The target is 5-carboxymethyl-2-hydroxymuconate isomerase from Limnohabitans.

Target sequence: MPHLIIQYTAQLDAETDMGELCQTLSDTMLAAKHPDGQAVFPIGATRVLAFATTHAVIADGSGDYAYVYLNFRVAKGRTPEMIAQVGQSLLTATQAHFAEVFAQRPIGITLQIDEGHEVFNAVHNNLHPLFNKP

Starting antibody Fv, with its heavy chain (HC) and light chain (LC) each numbered sequentially: VH: QVQLVQSGAEVKKPGSSVKVSCKASGGSYKYNVDSWVRQAPGQGLEYLGWISAEYDVAKYNEKFKGRVTITADKSTSTAYMELSSLRSEDTAVYYCAREVFIPEEEGAEWYWGQGTMVTVSS VL: DVVMTQSPLSLPVTLGQPASISCRSSQSVLTTRGYNRLYWFQQRPGQSPRRLIYKGSTRASGVPDRFSGSGSGTDFTLKISRVEAEDVGVYYCMQFLEFPRTFGQGTKLEIK

Structure prediction before any mutation:
Amino acid sequence: MPHLIIQYTAQLDAETDMGELCQTLSDTMLAAKHPDGQAVFPIGATRVLAFATTHAVIADGSGDYAYVYLNFRVAKGRTPEMIAQVGQSLLTATQAHFAEVFAQRPIGITLQIDEGHEVFNAVHNNLHPLFNKP
Amino acid sequence: QVQLVQSGAEVKKPGSSVKVSCKASGGSYKYNVDSWVRQAPGQGLEYLGWISAEYDVAKYNEKFKGRVTITADKSTSTAYMELSSLRSEDTAVYYCAREVFIPEEEGAEWYWGQGTMVTVSS
Amino acid sequence: DVVMTQSPLSLPVTLGQPASISCRSSQSVLTTRGYNRLYWFQQRPGQSPRRLIYKGSTRASGVPDRFSGSGSGTDFTLKISRVEAEDVGVYYCMQFLEFPRTFGQGTKLEIK
């Protein structure tokens, strides 16, 4: 279940297009392929959700600092090599998106991938039928 | 301290293309972009766009999108700006400028190349 | 695009006298965190531009203290307390809050 959550400091909405970032990262996840060419992540289960912070202090709070925290949760069953490859692709896409912002202002990016081992997991949606063809 | 050296002056005919180079010495690509700006004779500055050589991503002023292409070659530390379908009003000095993050300012300094005169005449 | 309007466009000044240049933007260049994304550049005759002021009011390193910037949001002013011969040139404000970066038309400072 590929679930990417982005938490970011709110001033970034004026400095870049966070909706465009979400689309770019979704495209990056959907482009990931196993060695046999099959998609790593199912389209109907893929989601990227971004949240601007209401309140934030970055570092010691002494300046106007920006931050982007990306947490990508994936189900077990992928090799460590595949997870690392996906992580690098997502990081590279995020870095490219913020290249201008990094030149202009203090900003940090953290990307973490968590492999889930859910005690309970339930899915209820009508999204998969849109993308599962007979 | 980064220094930017641009290619020499060019005289071009209308309808042709020009490619201006900008070679950097010193500094690094980390946390910076290379911007391109032009200045027609006796006139002000006009922004064309930027490139991040580190990530190979560029962004263009919409006024020039479709005619301008900005690229970089990290192996030679050189950025390029190509302007196609030249017209007489494209006669200008073309500058590259590296925007370098300065932690003490929490912002960017601009290091400019010497400029490249491009003359478009029939 | 954000339009930057400078006034005056031509500024003849007597050596040793003050000079003042206005820059007005068509929309605020103040970030939500309270600083202005506005630079002042100086272009001496035959030279590339150099940055004088960042954040609308802070002198860049190596810039003489006779230069000062003030203003916020849409209205900015560059002042030279005592004009020197080396100050001849064209002065530009630039905003970089909204892409593309845009410059004022320039103010040509000349000695009378």

Every structure and outcome here is a prediction, and none rests on a binding measurement.

The first variant carries LC E98→R in CDR-L3, and the modelled interface is essentially unchanged. The glutamate has no steady partner on the target, and the arginine only grazes target A14. Reversing a charge with so little contact appears to matter little, and the starting design remains the reference.

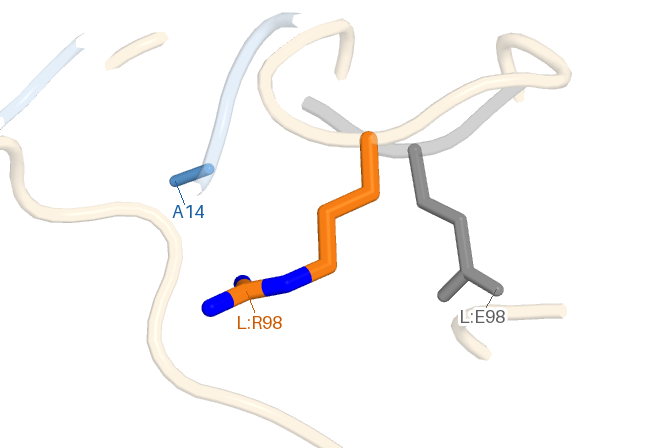
LC E98→R beside target A14, with the old side chain in gray, the new one in orange and the target in blue. In every panel, a dashed line is a polar contact in that particular model; the description keeps to bonds found in a majority of the models.

With LC F96→N, also in CDR-L3, the modelled interface improves. The phenylalanine rests against target Q104, whereas the smaller, polar asparagine hardly reaches it. The gains lie on the other chain: HC Y55 settles against target A99, and HC F101 forms a backbone-to-backbone hydrogen bond with target A103. Removing the ring may let the heavy chain sit more closely on this helix. The variant becomes the reference.

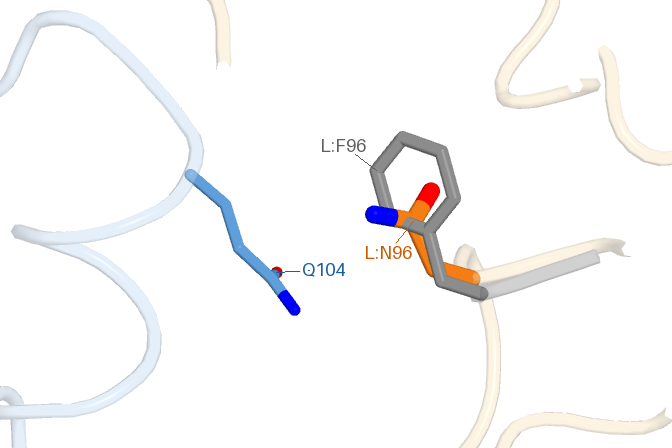
LC F96→N next to target Q104.

Combining LC R33→N in CDR-L1 with LC E98→R improves the modelled interface. LC R33 lies against target D64 and hydrogen-bonds to the backbone of target A56, while the shorter asparagine bonds directly to D64. LC R98 now rests on target A14, where the glutamate had no lasting contact, and LC L97 joins it there. The earlier neutral result for LC E98→R hints that the asparagine matters more, but the background has changed and that swap is never tested alone. Both are carried forward.

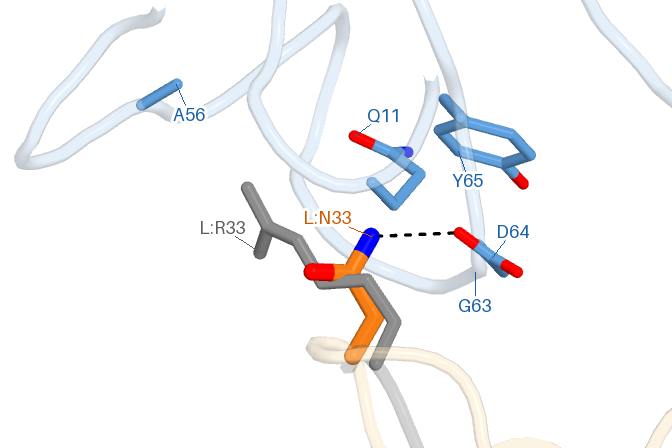
LC R33→N among target Q11, A56, G63, D64 and Y65.

HC E106→G, in CDR-H3, makes the modelled interface deteriorate. The glutamate hydrogen-bonds to target Y65 and lies against both that ring and target P106. Glycine offers only glancing contact along target Q104 to P106. The loss of a side chain that provides both polar and packing contacts is the likely cost, perhaps compounded by a more flexible loop. The reference keeps its glutamate.

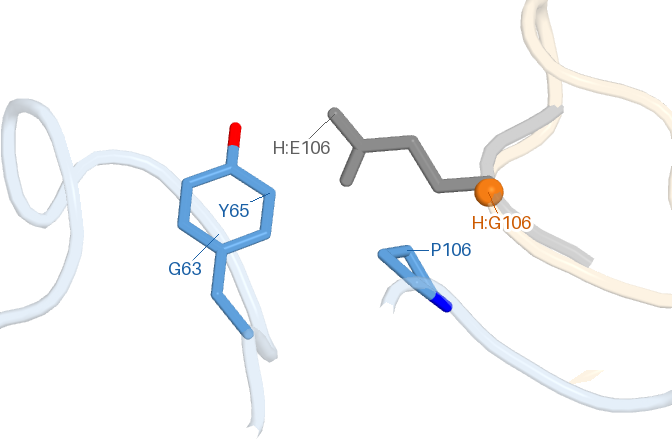
HC E106→G near target G63, Y65 and P106.

When the swap is HC E106→Y, the modelled interface deteriorates sharply. The variant cannot be placed on the target with confidence, so there are no reliable contacts to compare with those of the glutamate at target Y65 and P106. A rigid aromatic ring may be a poor substitute for a flexible acid here. The swap is not kept.

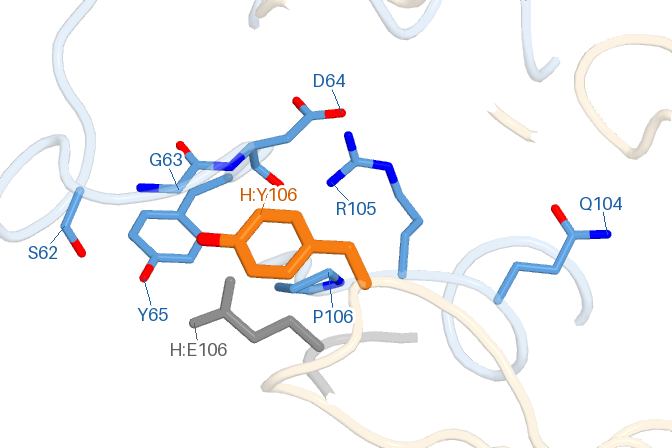
HC E106→Y, superimposed on the reference pose, with target S62 to Y65 and Q104 to P106.

The swap HC N32→I in CDR-H1 improves the modelled interface. Asparagine and isoleucine both merely brush target A103, so the contacts do not explain the result. An effect on the loop's own packing or shape is possible. The isoleucine enters the reference.

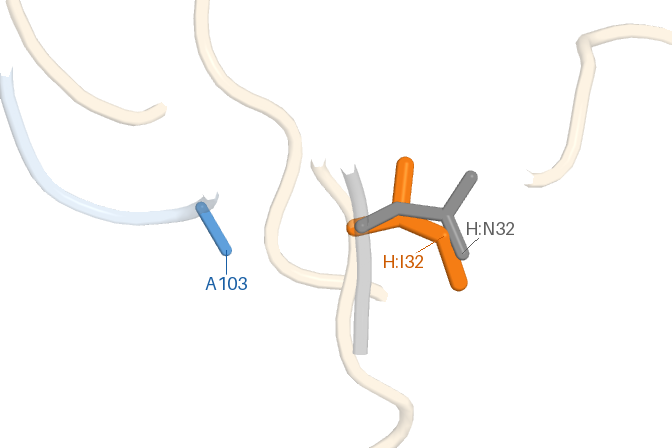
HC N32→I beside target A103.

A variant pairs LC N33→T with LC R37→Y in CDR-L1, and the modelled interface deteriorates. Threonine preserves the hydrogen bond and packing with target D64 and adds contact with target Q11. Tyrosine replaces the arginine's salt bridge to target E15 and hydrogen bond to target Q104 with hydrogen bonds to target E15 and R105, and it also leans on E15. Elsewhere, LC N96 bonds to target Q104, while LC Y35 parts from target G63 and LC R98 from target A14.

Losing the salt bridge may outweigh the relief of removing a positive charge near target R105, although the effects of the two swaps cannot be separated. Neither is retained.

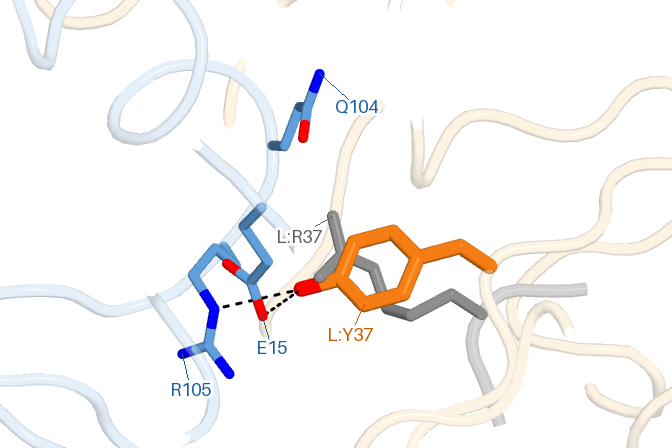
LC R37→Y with target E15, Q104 and R105.

On making LC N96→Y, the modelled interface deteriorates. Both side chains only skim target Q104, but their surroundings differ. LC R37 loses its hydrogen bond to target Q104, and HC E99 comes near the like-charged target E100. A new salt bridge from LC R37 to target D64 and contact between HC W50 and target A99 evidently do not compensate. Since phenylalanine also fares worse than asparagine, an aromatic ring here seems to disturb the neighbouring fit. LC N96 stays.

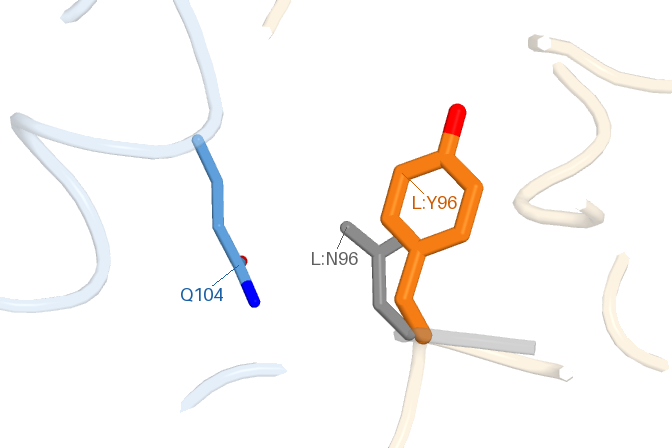
LC N96→Y next to target Q104.

With HC S52→K in CDR-H2 and LC R101→N in CDR-L3 together, the modelled interface deteriorates severely. In the reference, the serine sits at the edge of contact with target A99, and the arginine lies against target E100 in a salt bridge. The variant has no dependable binding geometry. Lysine might crowd the helix, and the short, neutral asparagine cannot reproduce the ion pair, so either or both could be responsible. The reference stands.

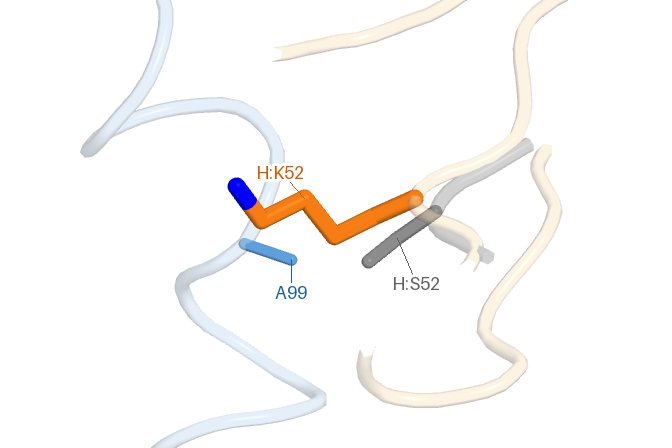
HC S52→K near target A99, with the variant superimposed on the reference pose.

HC E106→Y is tried again, now in the presence of HC I32, and the modelled interface deteriorates greatly. This time the contacts can be read: tyrosine lies on target P106 but has neither the glutamate's hydrogen bond nor its packing with target Y65. LC Y35 gains a hydrogen bond to the backbone of target D64, apparently a poor exchange for the lost contact. The swap is again set aside.

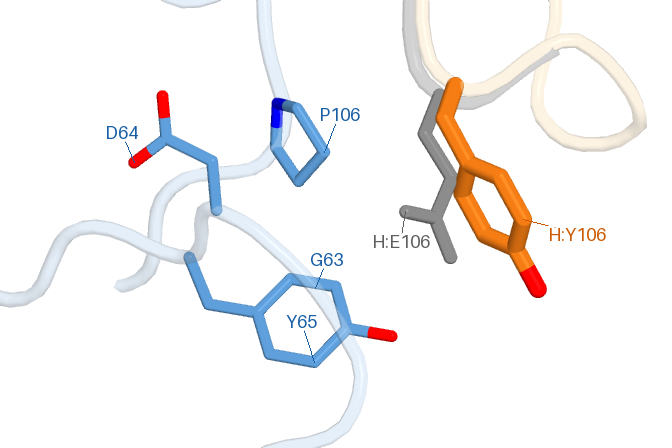
HC E106→Y among target G63, D64, Y65 and P106.

LC L97→H, in CDR-L3, leaves the modelled interface about level. Leucine touches target A14 and E15, and histidine keeps only the former. Target Q104 trades its hydrogen bond with LC R37 for bonds with HC E99 and LC N96, and it also meets HC A108. Meanwhile, HC W50 loses its hydrogen bond to target E100, and HC V57 leaves target A96. The gains and losses appear to balance, and the reference retains leucine.

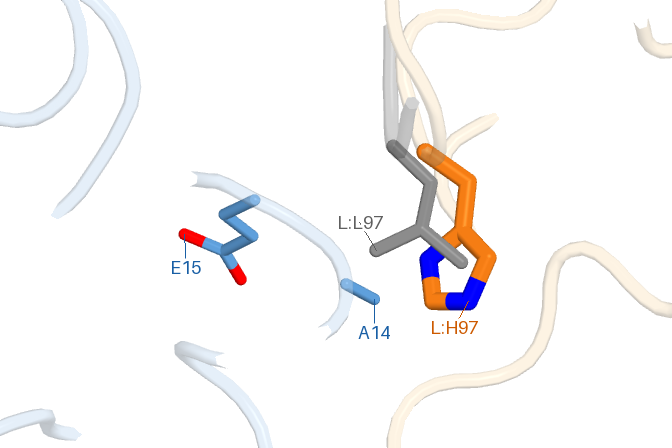
LC L97→H beside target A14 and E15.

After HC E99→V in CDR-H3, the modelled interface improves. The glutamate makes only marginal contact with target A103 and Q104, whereas valine sits against the alanine. A compact nonpolar group suits that methyl side chain, and it may also spare the cost of holding an acid near target E100.

HC A108 gains contact with target Q104, which now hydrogen-bonds to LC N96 in place of LC R37, and LC N33 reaches target Q11. Target E100 loses its hydrogen bond from HC W50 and its packing with LC R101, though the salt bridge survives. This variant becomes the reference.

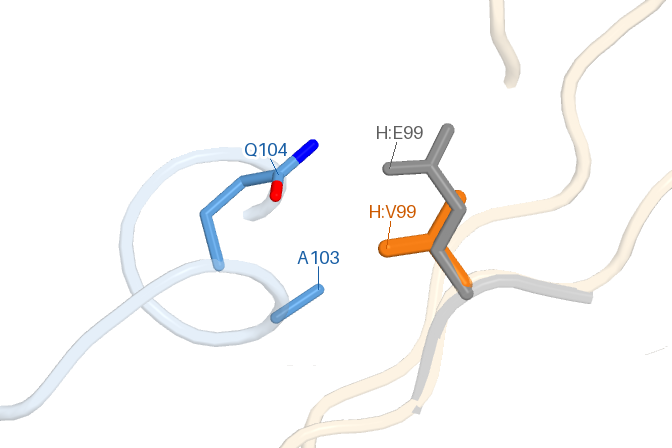
HC E99→V with target A103 and Q104.

The CDR-H3 swap HC G107→H makes no appreciable difference to the modelled interface. Like glycine, histidine scarcely meets target Q104, which suggests that the added ring finds room but no useful partner. Glycine is retained.

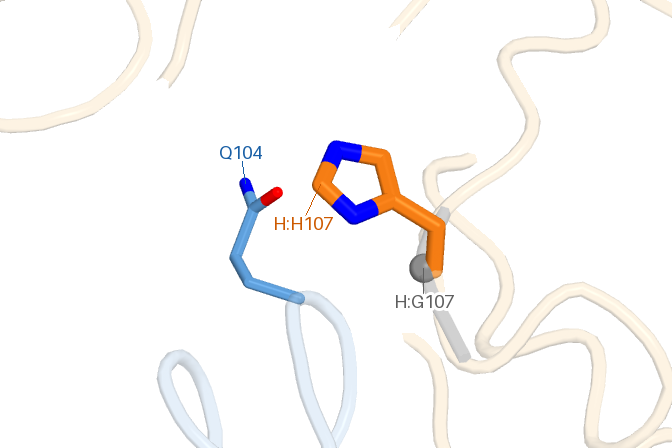
HC G107→H near target Q104.

When LC R37→I accompanies LC R101→F, the modelled interface deteriorates drastically. The arginines form salt bridges with target E15 and E100, respectively, and hydrophobic side chains can replace neither. The antibody adopts a different pose, in which isoleucine just grazes target A14 and phenylalanine rests on target E100. These charge pairs plausibly help to orient the antibody, although the double swap cannot show what each contributes. Both arginines stay in the reference.

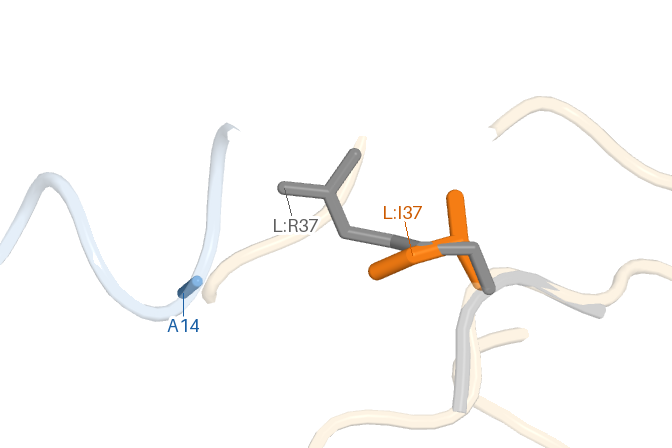
LC R37→I beside target A14, with the reference antibody superimposed on the variant's pose.

With HC F101→Y in CDR-H3, the modelled interface holds steady. Either ring lies across target A103, R105 and P106, and the main-chain hydrogen bond to target A103 persists. Recognition seems to depend on the ring and backbone that the two residues share, with little added by the hydroxyl. The reference keeps phenylalanine.

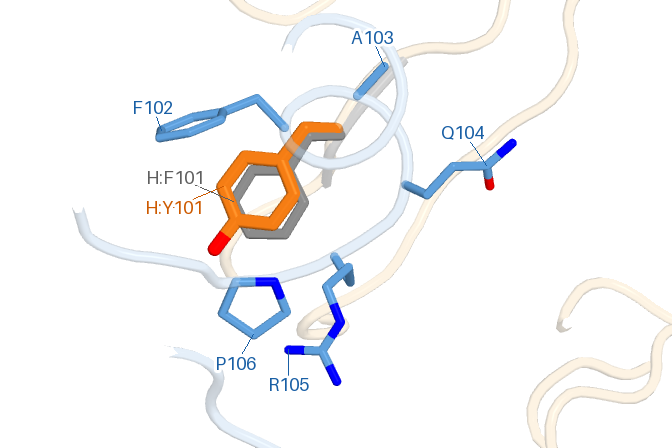
HC F101→Y alongside target F102 to P106.

The variant bearing HC E106→V sees its modelled interface deteriorate. Valine maintains contact with target P106 but gives up the hydrogen bond and packing with target Y65, and LC N33 slips away from target Q11. Taken with the glycine and tyrosine variants, this suggests that the position needs the reach and hydrogen bonding that glutamate brings to target Y65. The swap is dropped.

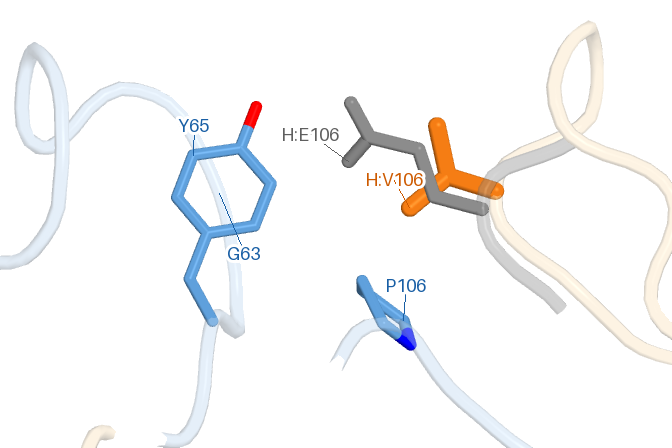
HC E106→V near target G63, Y65 and P106.

LC Y35→E, in CDR-L1, leaves the modelled interface much as it was. Tyrosine covers target G63 and D64, while glutamate touches only D64 and brings a like charge close to it. LC T31 gains a hydrogen bond to that aspartate, and LC N33 shifts its packing from target Q11 to target D64. These adjustments may offset the repulsion. Tyrosine remains in the reference.

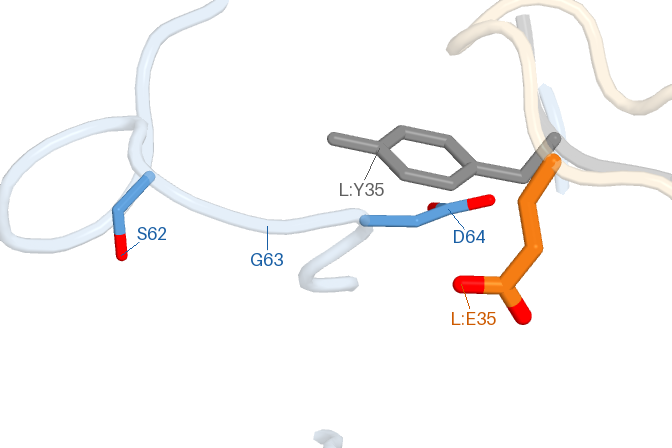
LC Y35→E with target S62, G63 and D64.

The best design overall carries HC N32→I and E99→V together with LC R33→N, F96→N and E98→R. Its modelled interface is greatly improved over the start and is predicted with confidence.

Final sequence: VH: QVQLVQSGAEVKKPGSSVKVSCKASGGSYKYIVDSWVRQAPGQGLEYLGWISAEYDVAKYNEKFKGRVTITADKSTSTAYMELSSLRSEDTAVYYCARVVFIPEEEGAEWYWGQGTMVTVSS VL: DVVMTQSPLSLPVTLGQPASISCRSSQSVLTTNGYNRLYWFQQRPGQSPRRLIYKGSTRASGVPDRFSGSGSGTDFTLKISRVEAEDVGVYYCMQNLRFPRTFGQGTKLEIK

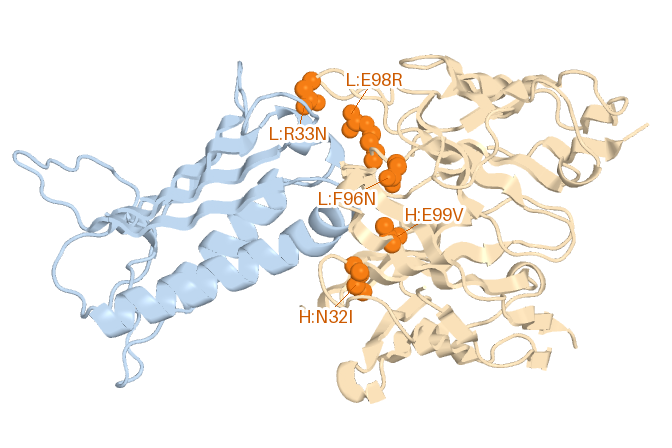
The whole final complex, with the target in pale blue, the antibody in pale orange and the side chains that differ from the start as orange spheres.

The predictions favor a binder that covers the target helix from Q95 to Q104 with aromatic and small nonpolar side chains. HC Y31, W50 and Y55 supply the rings, and HC V33, V57, V99 and A108 the smaller groups, with valine preferred to glutamate at HC 99. At HC 101, either phenylalanine or tyrosine covers target A103, R105 and P106 while the backbone bonds to A103. Isoleucine is favored over asparagine at HC 32, for reasons the contacts leave open.

Around this patch, the models favor specific polar partners: glutamate at HC 106 for target Y65, and asparagine at LC 96 for target Q104. They also support asparagine at LC 33 for target D64, and arginines at LC 37 and 101 for target E15 and E100, though this evidence comes from paired swaps. LC 35, 97 and 98 and HC 107 tolerate the alternatives tried. The changes predicted to be costly are replacing HC E106, especially with tyrosine, placing an aromatic ring at LC 96, and making combinations of swaps that give up the light chain's salt bridges.